The surface covered by this nanobody is a largely helical patch, with adjoining loops, on a bacterial 3-hydroxyacyl-CoA dehydrogenase C-terminal domain-containing protein. It mixes aromatic and aliphatic side chains with charged ones.

Target sequence: MLQATRKEALNLLDLGIASVEDIDQAVIKGLGYPMGPFQLLDLTGIDLAYHVGMEKYQASGNEDDKPSPTIVEKFNKGEWGKKVGKGFYTY

Starting nanobody: QVQLQESGGGLVQAGGSLRLSCAASGRTSSILTVGWFRQAPGTEREFVAAIVWKSGSTYYADSVKGRFTISIDKAKNTVYLQMNSLKPEDTAVYYCAARVMLGEYDSDLYWGQGTQVTVSS

Predicted starting complex, target first:
């Protein structure tokens, strides 16, 4: 469930349908989660999400397993999350 | 569980070169990614470069691409940042950081204490 929520949240962001903050608040307030998917990505590490996603893609060869363009961009820019001071949010 | 020690900083004239080292100790077999970040006074911390421990894949900020090279010596558990064609704007404290798997569903990011690089004009 958390991976599906993360994937859908990234899809909505990538398509430009909603902002990072609006998606996180919708998940918190609408689904009752203790934090939103982007807050969680910042907490656990966008660099970790990149690494895990790339390993899955490399193993499967399935284009659907590619990390979202937003995850790739943030990894490449060093926006790895809370522990580096910047991810989807600034800390 | 992992400790990082930077070294190799110092004072150098513009156009010069330095090589920074990030020596890892402890549970180094679980390192996924090592990155270099830098911070000058009055600025936000800035990404410089990263290397994936297992594959050796490298990533660079646009501001350093072509001038800096990140590399790894797995036998010494050490990551290097070769900095060439240095500019005064490269002046900063340089930190290494490592993403380390602590368990099946657990990781953390470990930081070194930093090494000062000063590039005089």

Residues are numbered sequentially along each chain, without an antibody numbering scheme. All structures and binding outcomes described here are computer predictions, not measurements. Each variant was built from the incumbent, the best design up to that point, and compared with it. Every swap was in the nanobody.

## Variant 1: L32H

L32H put a polar ring in CDR1, where leucine had rested against the target's His51. The swap was predicted to diminish binding sharply, and the starting design remained the incumbent. No reliable bound structure emerged, so one can only infer that histidine was a poor substitute for an aliphatic contact.

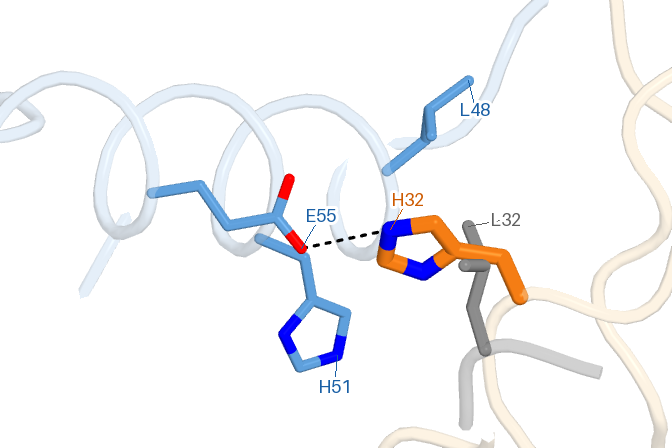
L32H is shown near target Leu48, His51 and Glu55, with the old side chain gray, the new one orange and target residues blue. Only one of the repeated predictions is pictured each time, with dashes for its possible hydrogen bonds; some don't hold up in repeat predictions, and the text doesn't count them.

## Variant 2: R99E

In CDR3, Arg99 formed a salt bridge with the target's Asp47, and R99E reversed its charge. Predicted binding fell steeply. The variant could not be placed with confidence, plausibly because an attractive pair had become two acids facing each other.

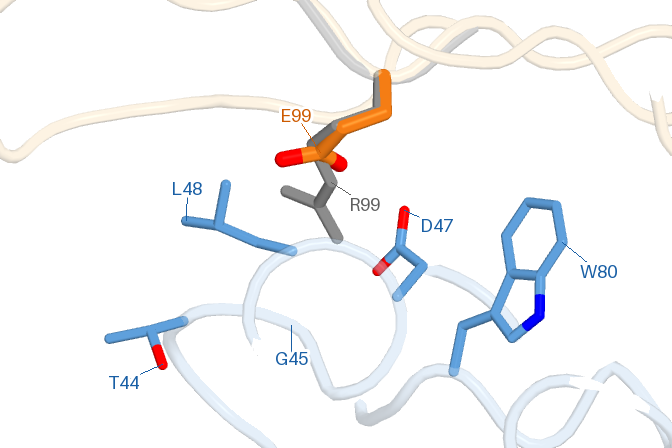
R99E is overlaid on the earlier design's pose, near target Thr44, Asp47 and Leu48.

## Variant 3: R99M/L109I

R99M/L109I changed two CDR3 residues: the arginine paired with target Asp47, and a leucine lying against target Trp80 and Lys83. Together they were predicted to diminish binding. The bound arrangement was uncertain. Methionine cannot form a salt bridge and isoleucine branches closer to the backbone than leucine, but their effects could not be separated.

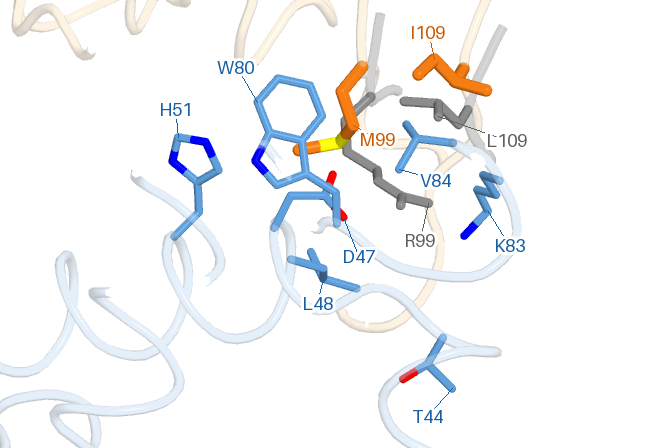
R99M/L109I is shown with target residues including Asp47, Trp80 and Lys83.

## Variant 4: R99H

R99H offered the target's Asp47 a histidine in place of its arginine partner. A large loss of binding was predicted, with no dependable placement of the nanobody. Histidine is shorter and mostly uncharged at neutral pH, so it probably supplied neither the reach nor the charge of arginine.

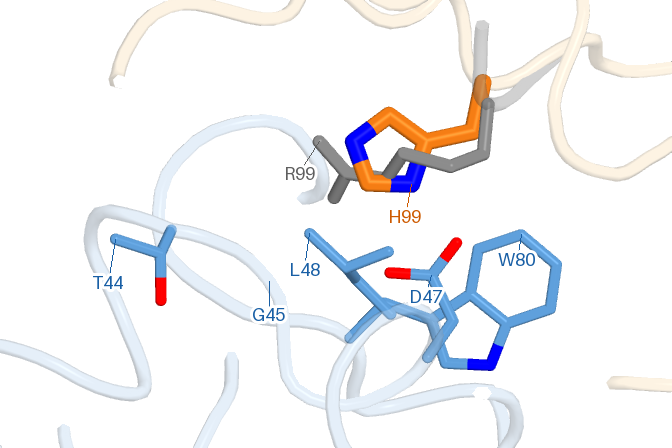
R99H is shown near target Thr44, Asp47 and Trp80.

## Variant 5: L102I/L109Y

L102I/L109Y altered CDR3 at Leu102, which had no consistent contact with the target, and at Leu109, which touched target Trp80 and Lys83. The pair was predicted to diminish binding greatly. The geometry of the complex was left unresolved. Position 109 was the likelier cause because it sat in the interface, although a change at 102 could have reshaped the loop.

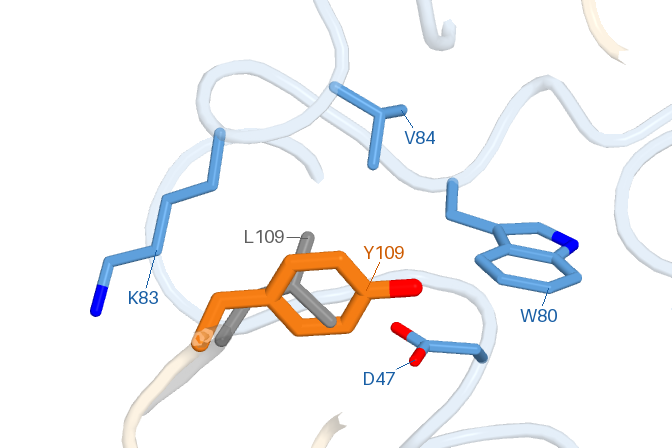
The L109Y swap is shown beside target Asp47, Trp80, Lys83 and Val84.

## Variant 6: L109E

L109E introduced an acid where leucine met the target's Trp80 and Lys83. Modelled binding was much weaker, and no trustworthy complex was obtained. A nearby lysine can make glutamate look attractive, but any pairing apparently failed to repay the cost of putting a charge against tryptophan and near target Asp47.

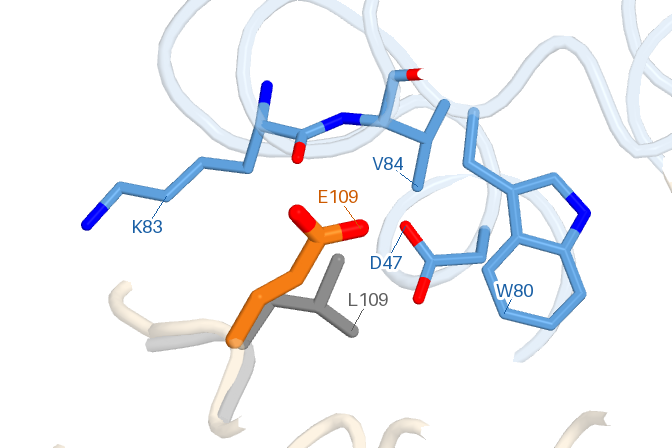
L109E is overlaid on the earlier design's pose, beside target Asp47, Trp80, Lys83 and Val84.

## Variant 7: V52T/Y59Q

V52T/Y59Q changed CDR2, where the nanobody's Val52 only grazed target His51, while Tyr59 hydrogen-bonded to target Tyr50 and leaned on Tyr50 and Phe75. The combination was predicted to boost binding and became the incumbent.

Thr52 made fuller contact with His51. Gln59 gave up Tyr50, kept Phe75 and reached target Asn76, while the nanobody's Arg99 settled against Asp47 in addition to forming its salt bridge. The two polar replacements may have let the nanobody seat more closely, though neither could be credited alone.

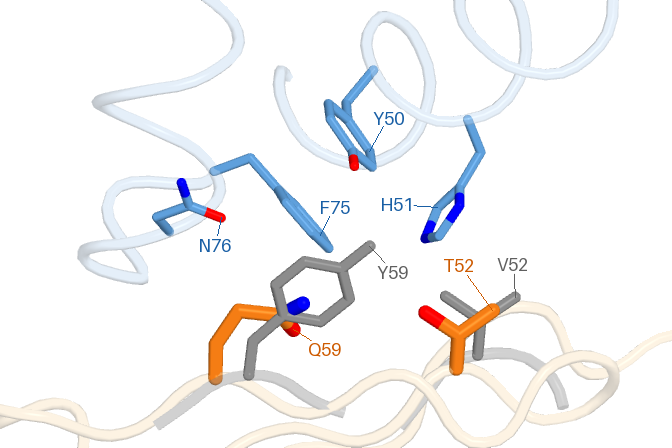
V52T/Y59Q is shown with target Tyr50, His51, Phe75 and Asn76.

## Variant 8: T33Q

In the incumbent, CDR1's Thr33 hydrogen-bonded to target His51 and touched Trp80. T33Q lengthened this side chain while keeping it polar. Predicted binding dropped heavily, leaving no credible docked structure. Glutamine can also form hydrogen bonds, but it was probably too long for the space between the two target rings.

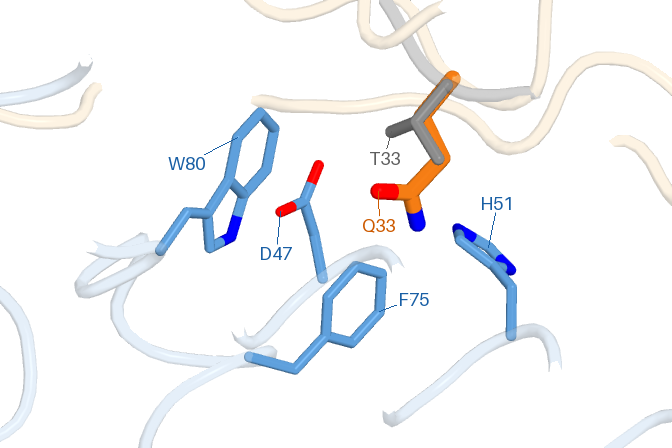
T33Q is overlaid on the earlier design's pose, near target His51, Phe75 and Trp80.

## Variant 9: L109H

L109H placed an imidazole ring at the leucine's contact with target Trp80 and Lys83. This was predicted to diminish binding severely. The nanobody's position was too uncertain to assign contacts. As with glutamate, polarity was the likely problem, since tryptophan and the carbon stem of lysine offer a mostly nonpolar surface.

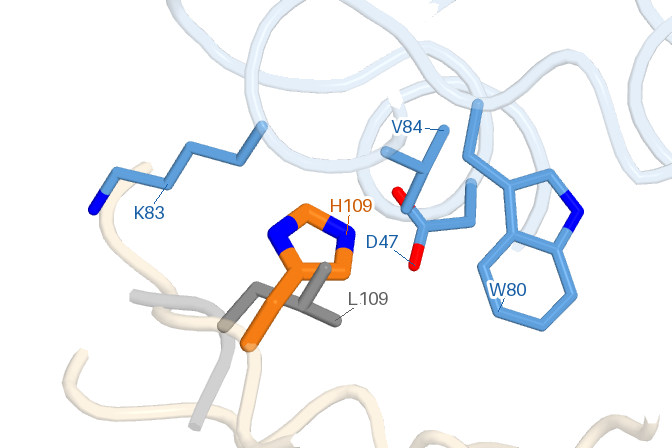
L109H is shown beside target Asp47, Trp80, Lys83 and Val84.

## Variant 10: L109F

L109F replaced the same leucine, still against target Trp80 and Lys83, with a benzene ring. The swap was predicted to boost binding and was carried forward.

Phe109 kept both contacts and extended to target Val84. Elsewhere, the nanobody's Arg99 gained a hydrogen bond to the backbone of target Thr44, while its Asp108 lost a salt bridge with Lys83. Fuller coverage of the nonpolar patch seemingly outweighed that loss.

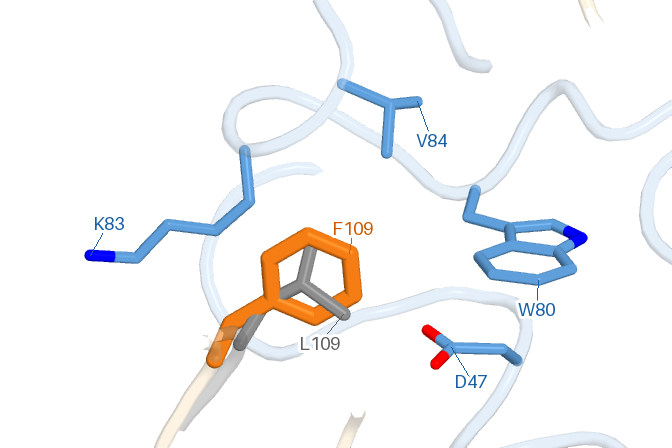
L109F is shown with target Asp47, Trp80, Lys83 and Val84.

## Variant 11: T33Y

T33Y put a large aromatic residue where threonine hydrogen-bonded to target His51 and met Trp80. Binding was predicted to suffer badly.

Tyr33 touched target Asp47, His51 and Trp80 and hydrogen-bonded to Asp47. However, its position no longer supplied the hydrogen bond to His51, the nanobody's Thr52 lost contact with that histidine, and Arg99 lost its bond to the Thr44 backbone. The extra bulk probably displaced neighboring contacts, consistent with the glutamine result.

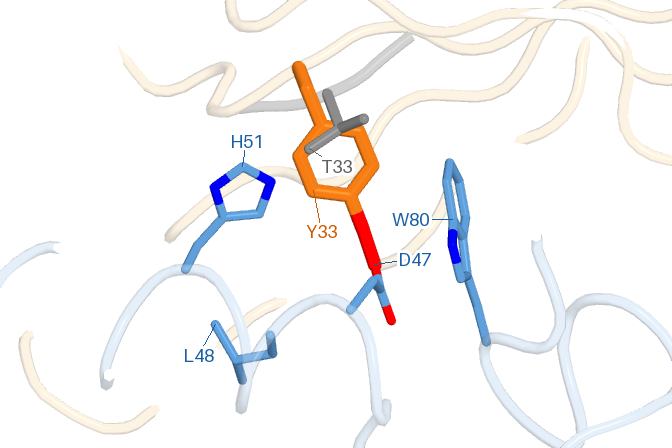
T33Y is shown among target Asp47, Leu48, His51 and Trp80.

## Variant 12: F109Y

F109Y added a single hydroxyl to the ring that covered target Trp80, Lys83 and Val84. That was predicted to diminish binding substantially, so phenylalanine stayed.

Tyr109 retained those contacts and hydrogen-bonded to target Asp47, and the nanobody's Asp108 regained its salt bridge with Lys83. Framework residue Trp111, however, lost its hydrogen bond to the Lys83 backbone. The contacts alone did not explain so large a drop. Accommodating the hydroxyl may have cost more than its new bond returned.

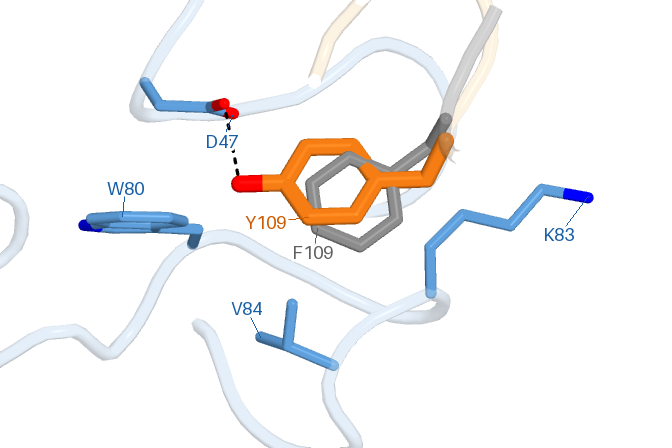
F109Y is shown beside target Asp47, Trp80, Lys83 and Val84.

## Variant 13: L32I

L32I moved the branch point of the CDR1 leucine that touched target His51, preserving its size and nonpolar character. Predicted binding improved, making this variant the incumbent.

Ile32 contacted target Leu48 as well as His51. In CDR3, Glu104 now touched the target's Val52 and formed a salt bridge with Lys56, and Tyr105 reached target Gln3, although Arg99 lost its bond to the Thr44 backbone. A better local fit may have helped CDR3 engage more of the surface.

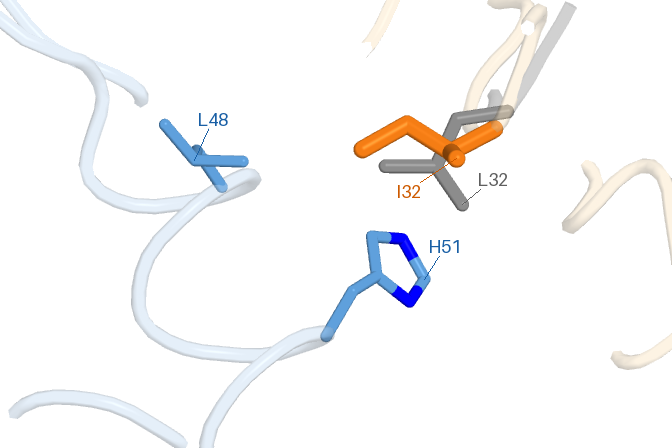
L32I is shown against target Leu48 and His51.

## Variant 14: G35N

G35N added a side chain at CDR1's Gly35, which lay at the very edge of contact with target Trp80. The prediction was for far weaker binding, with no well-defined complex. Glycine may have been leaving room for the tryptophan, a role that its faint contact would understate.

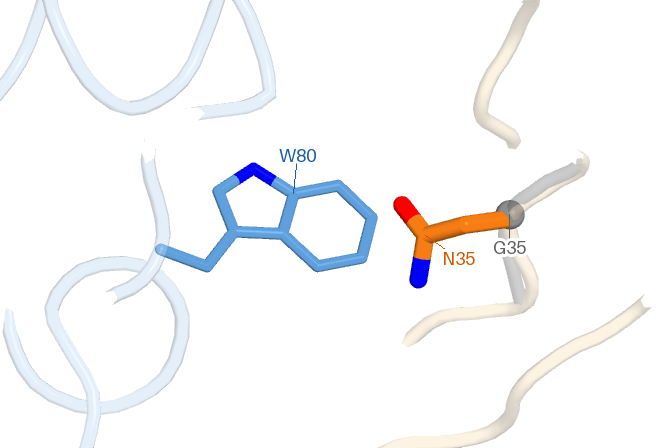
G35N is overlaid on the earlier design's pose, next to target Trp80.

## Variant 15: R99P/F109Y

R99P/F109Y replaced the arginine paired with target Asp47 and the phenylalanine covering Trp80, Lys83 and Val84. The double swap was predicted to diminish binding drastically, and its binding mode remained unclear. Proline removed the charge and could have constrained CDR3. Tyrosine had already been unfavorable alone, so proline's share of the loss was unknown.

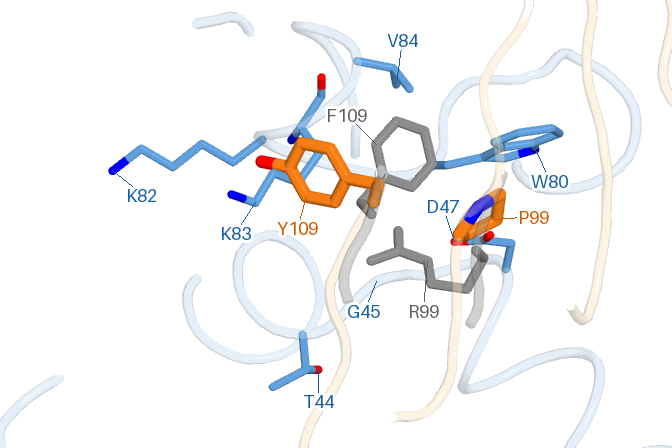
R99P/F109Y is overlaid on the earlier design's pose, near target Asp47, Trp80, Lys83 and Val84.

## Variant 16: R99S

R99S shortened the side chain that lay against target Asp47 and formed a salt bridge with it. A major decline in predicted binding followed.

Ser99 hydrogen-bonded to target Asp47 and Lys83, but the salt bridge was gone. The nanobody's Ile32 also lost target Leu48, and Trp111 lost its bond to the Lys83 backbone. Neutral hydrogen bonds apparently could not replace a long, positively charged side chain.

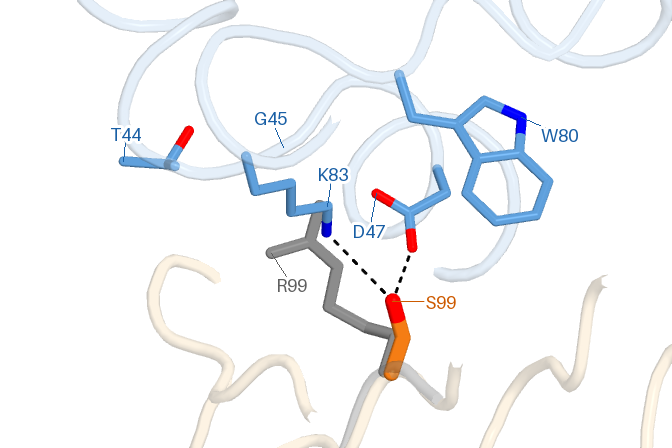
R99S is shown with target Thr44, Asp47, Trp80 and Lys83.

## Variant 17: S107D

CDR3's Ser107 hydrogen-bonded to the backbone of target Thr44, and S107D exchanged its hydroxyl for a carboxylate. The swap was predicted to diminish binding strongly.

The nanobody shifted, and Asp107 made no lasting target contact. Ile32 separated from target Leu48, Glu104 from target Val52, and Arg99 no longer lay snugly against Asp47. If serine donated its hydrogen bond to a backbone carbonyl, a charged aspartate could not have done the same.

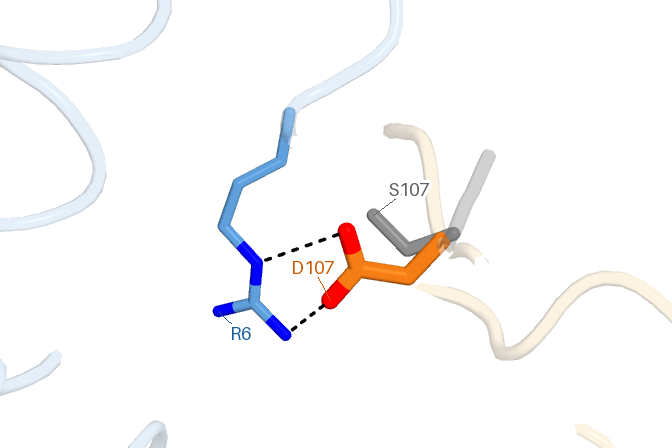
S107D is shown near target Arg6, with the old binder overlaid on the new pose.

## What this target wants from a binder

The best design was variant 13, carrying L32I/V52T/Y59Q/L109F. It was predicted to bind far better than the starting nanobody, with a confidently modelled interface.

Final nanobody: QVQLQESGGGLVQAGGSLRLSCAASGRTSSIITVGWFRQAPGTEREFVAAITWKSGSTQYADSVKGRFTISIDKAKNTVYLQMNSLKPEDTAVYYCAARVMLGEYDSDFYWGQGTQVTVSS

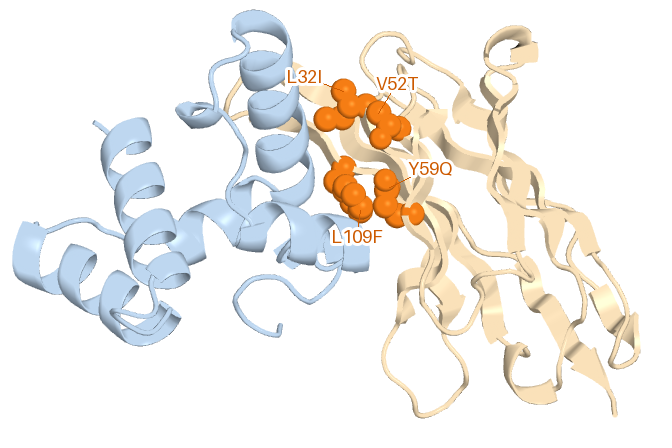
The whole final complex is shown with the target pale blue, the nanobody pale orange and side chains that differ from the start as orange spheres.

The predictions favored nonpolar coverage of the target's Trp80, Lys83 and Val84. The nanobody's Phe109 served best among the residues tried at that position, alongside framework Phe37, Phe47 and Trp111, with Ala50 also against Trp80. Nearby, they favored keeping Arg99 opposite target Asp47, since every variant that replaced it lost ground.

Around target Leu48 and His51, the preference was for aliphatic Ile32 and a small hydrogen-bonding Thr33. Thr52 and Gln59 were favored as a pair, meeting His51 and the target's Phe75 and Asn76, respectively. CDR3 completed the interface with Met101 on target Leu48, Glu104 paired with Lys56, Tyr105 against Gln3 and Arg6, and Ser107 bonded to the Thr44 backbone. Of these four nanobody positions, only 107 was tested.

The predictions argued against histidine at nanobody position 32, larger side chains at 33 and 35, losing arginine at 99, an acid at 107, and polar groups at 109, even tyrosine's hydroxyl. New hydrogen bonds did not guarantee better predicted binding. The favored swaps were those that improved the fit while preserving the Asp47 salt bridge and the nonpolar cover over Trp80.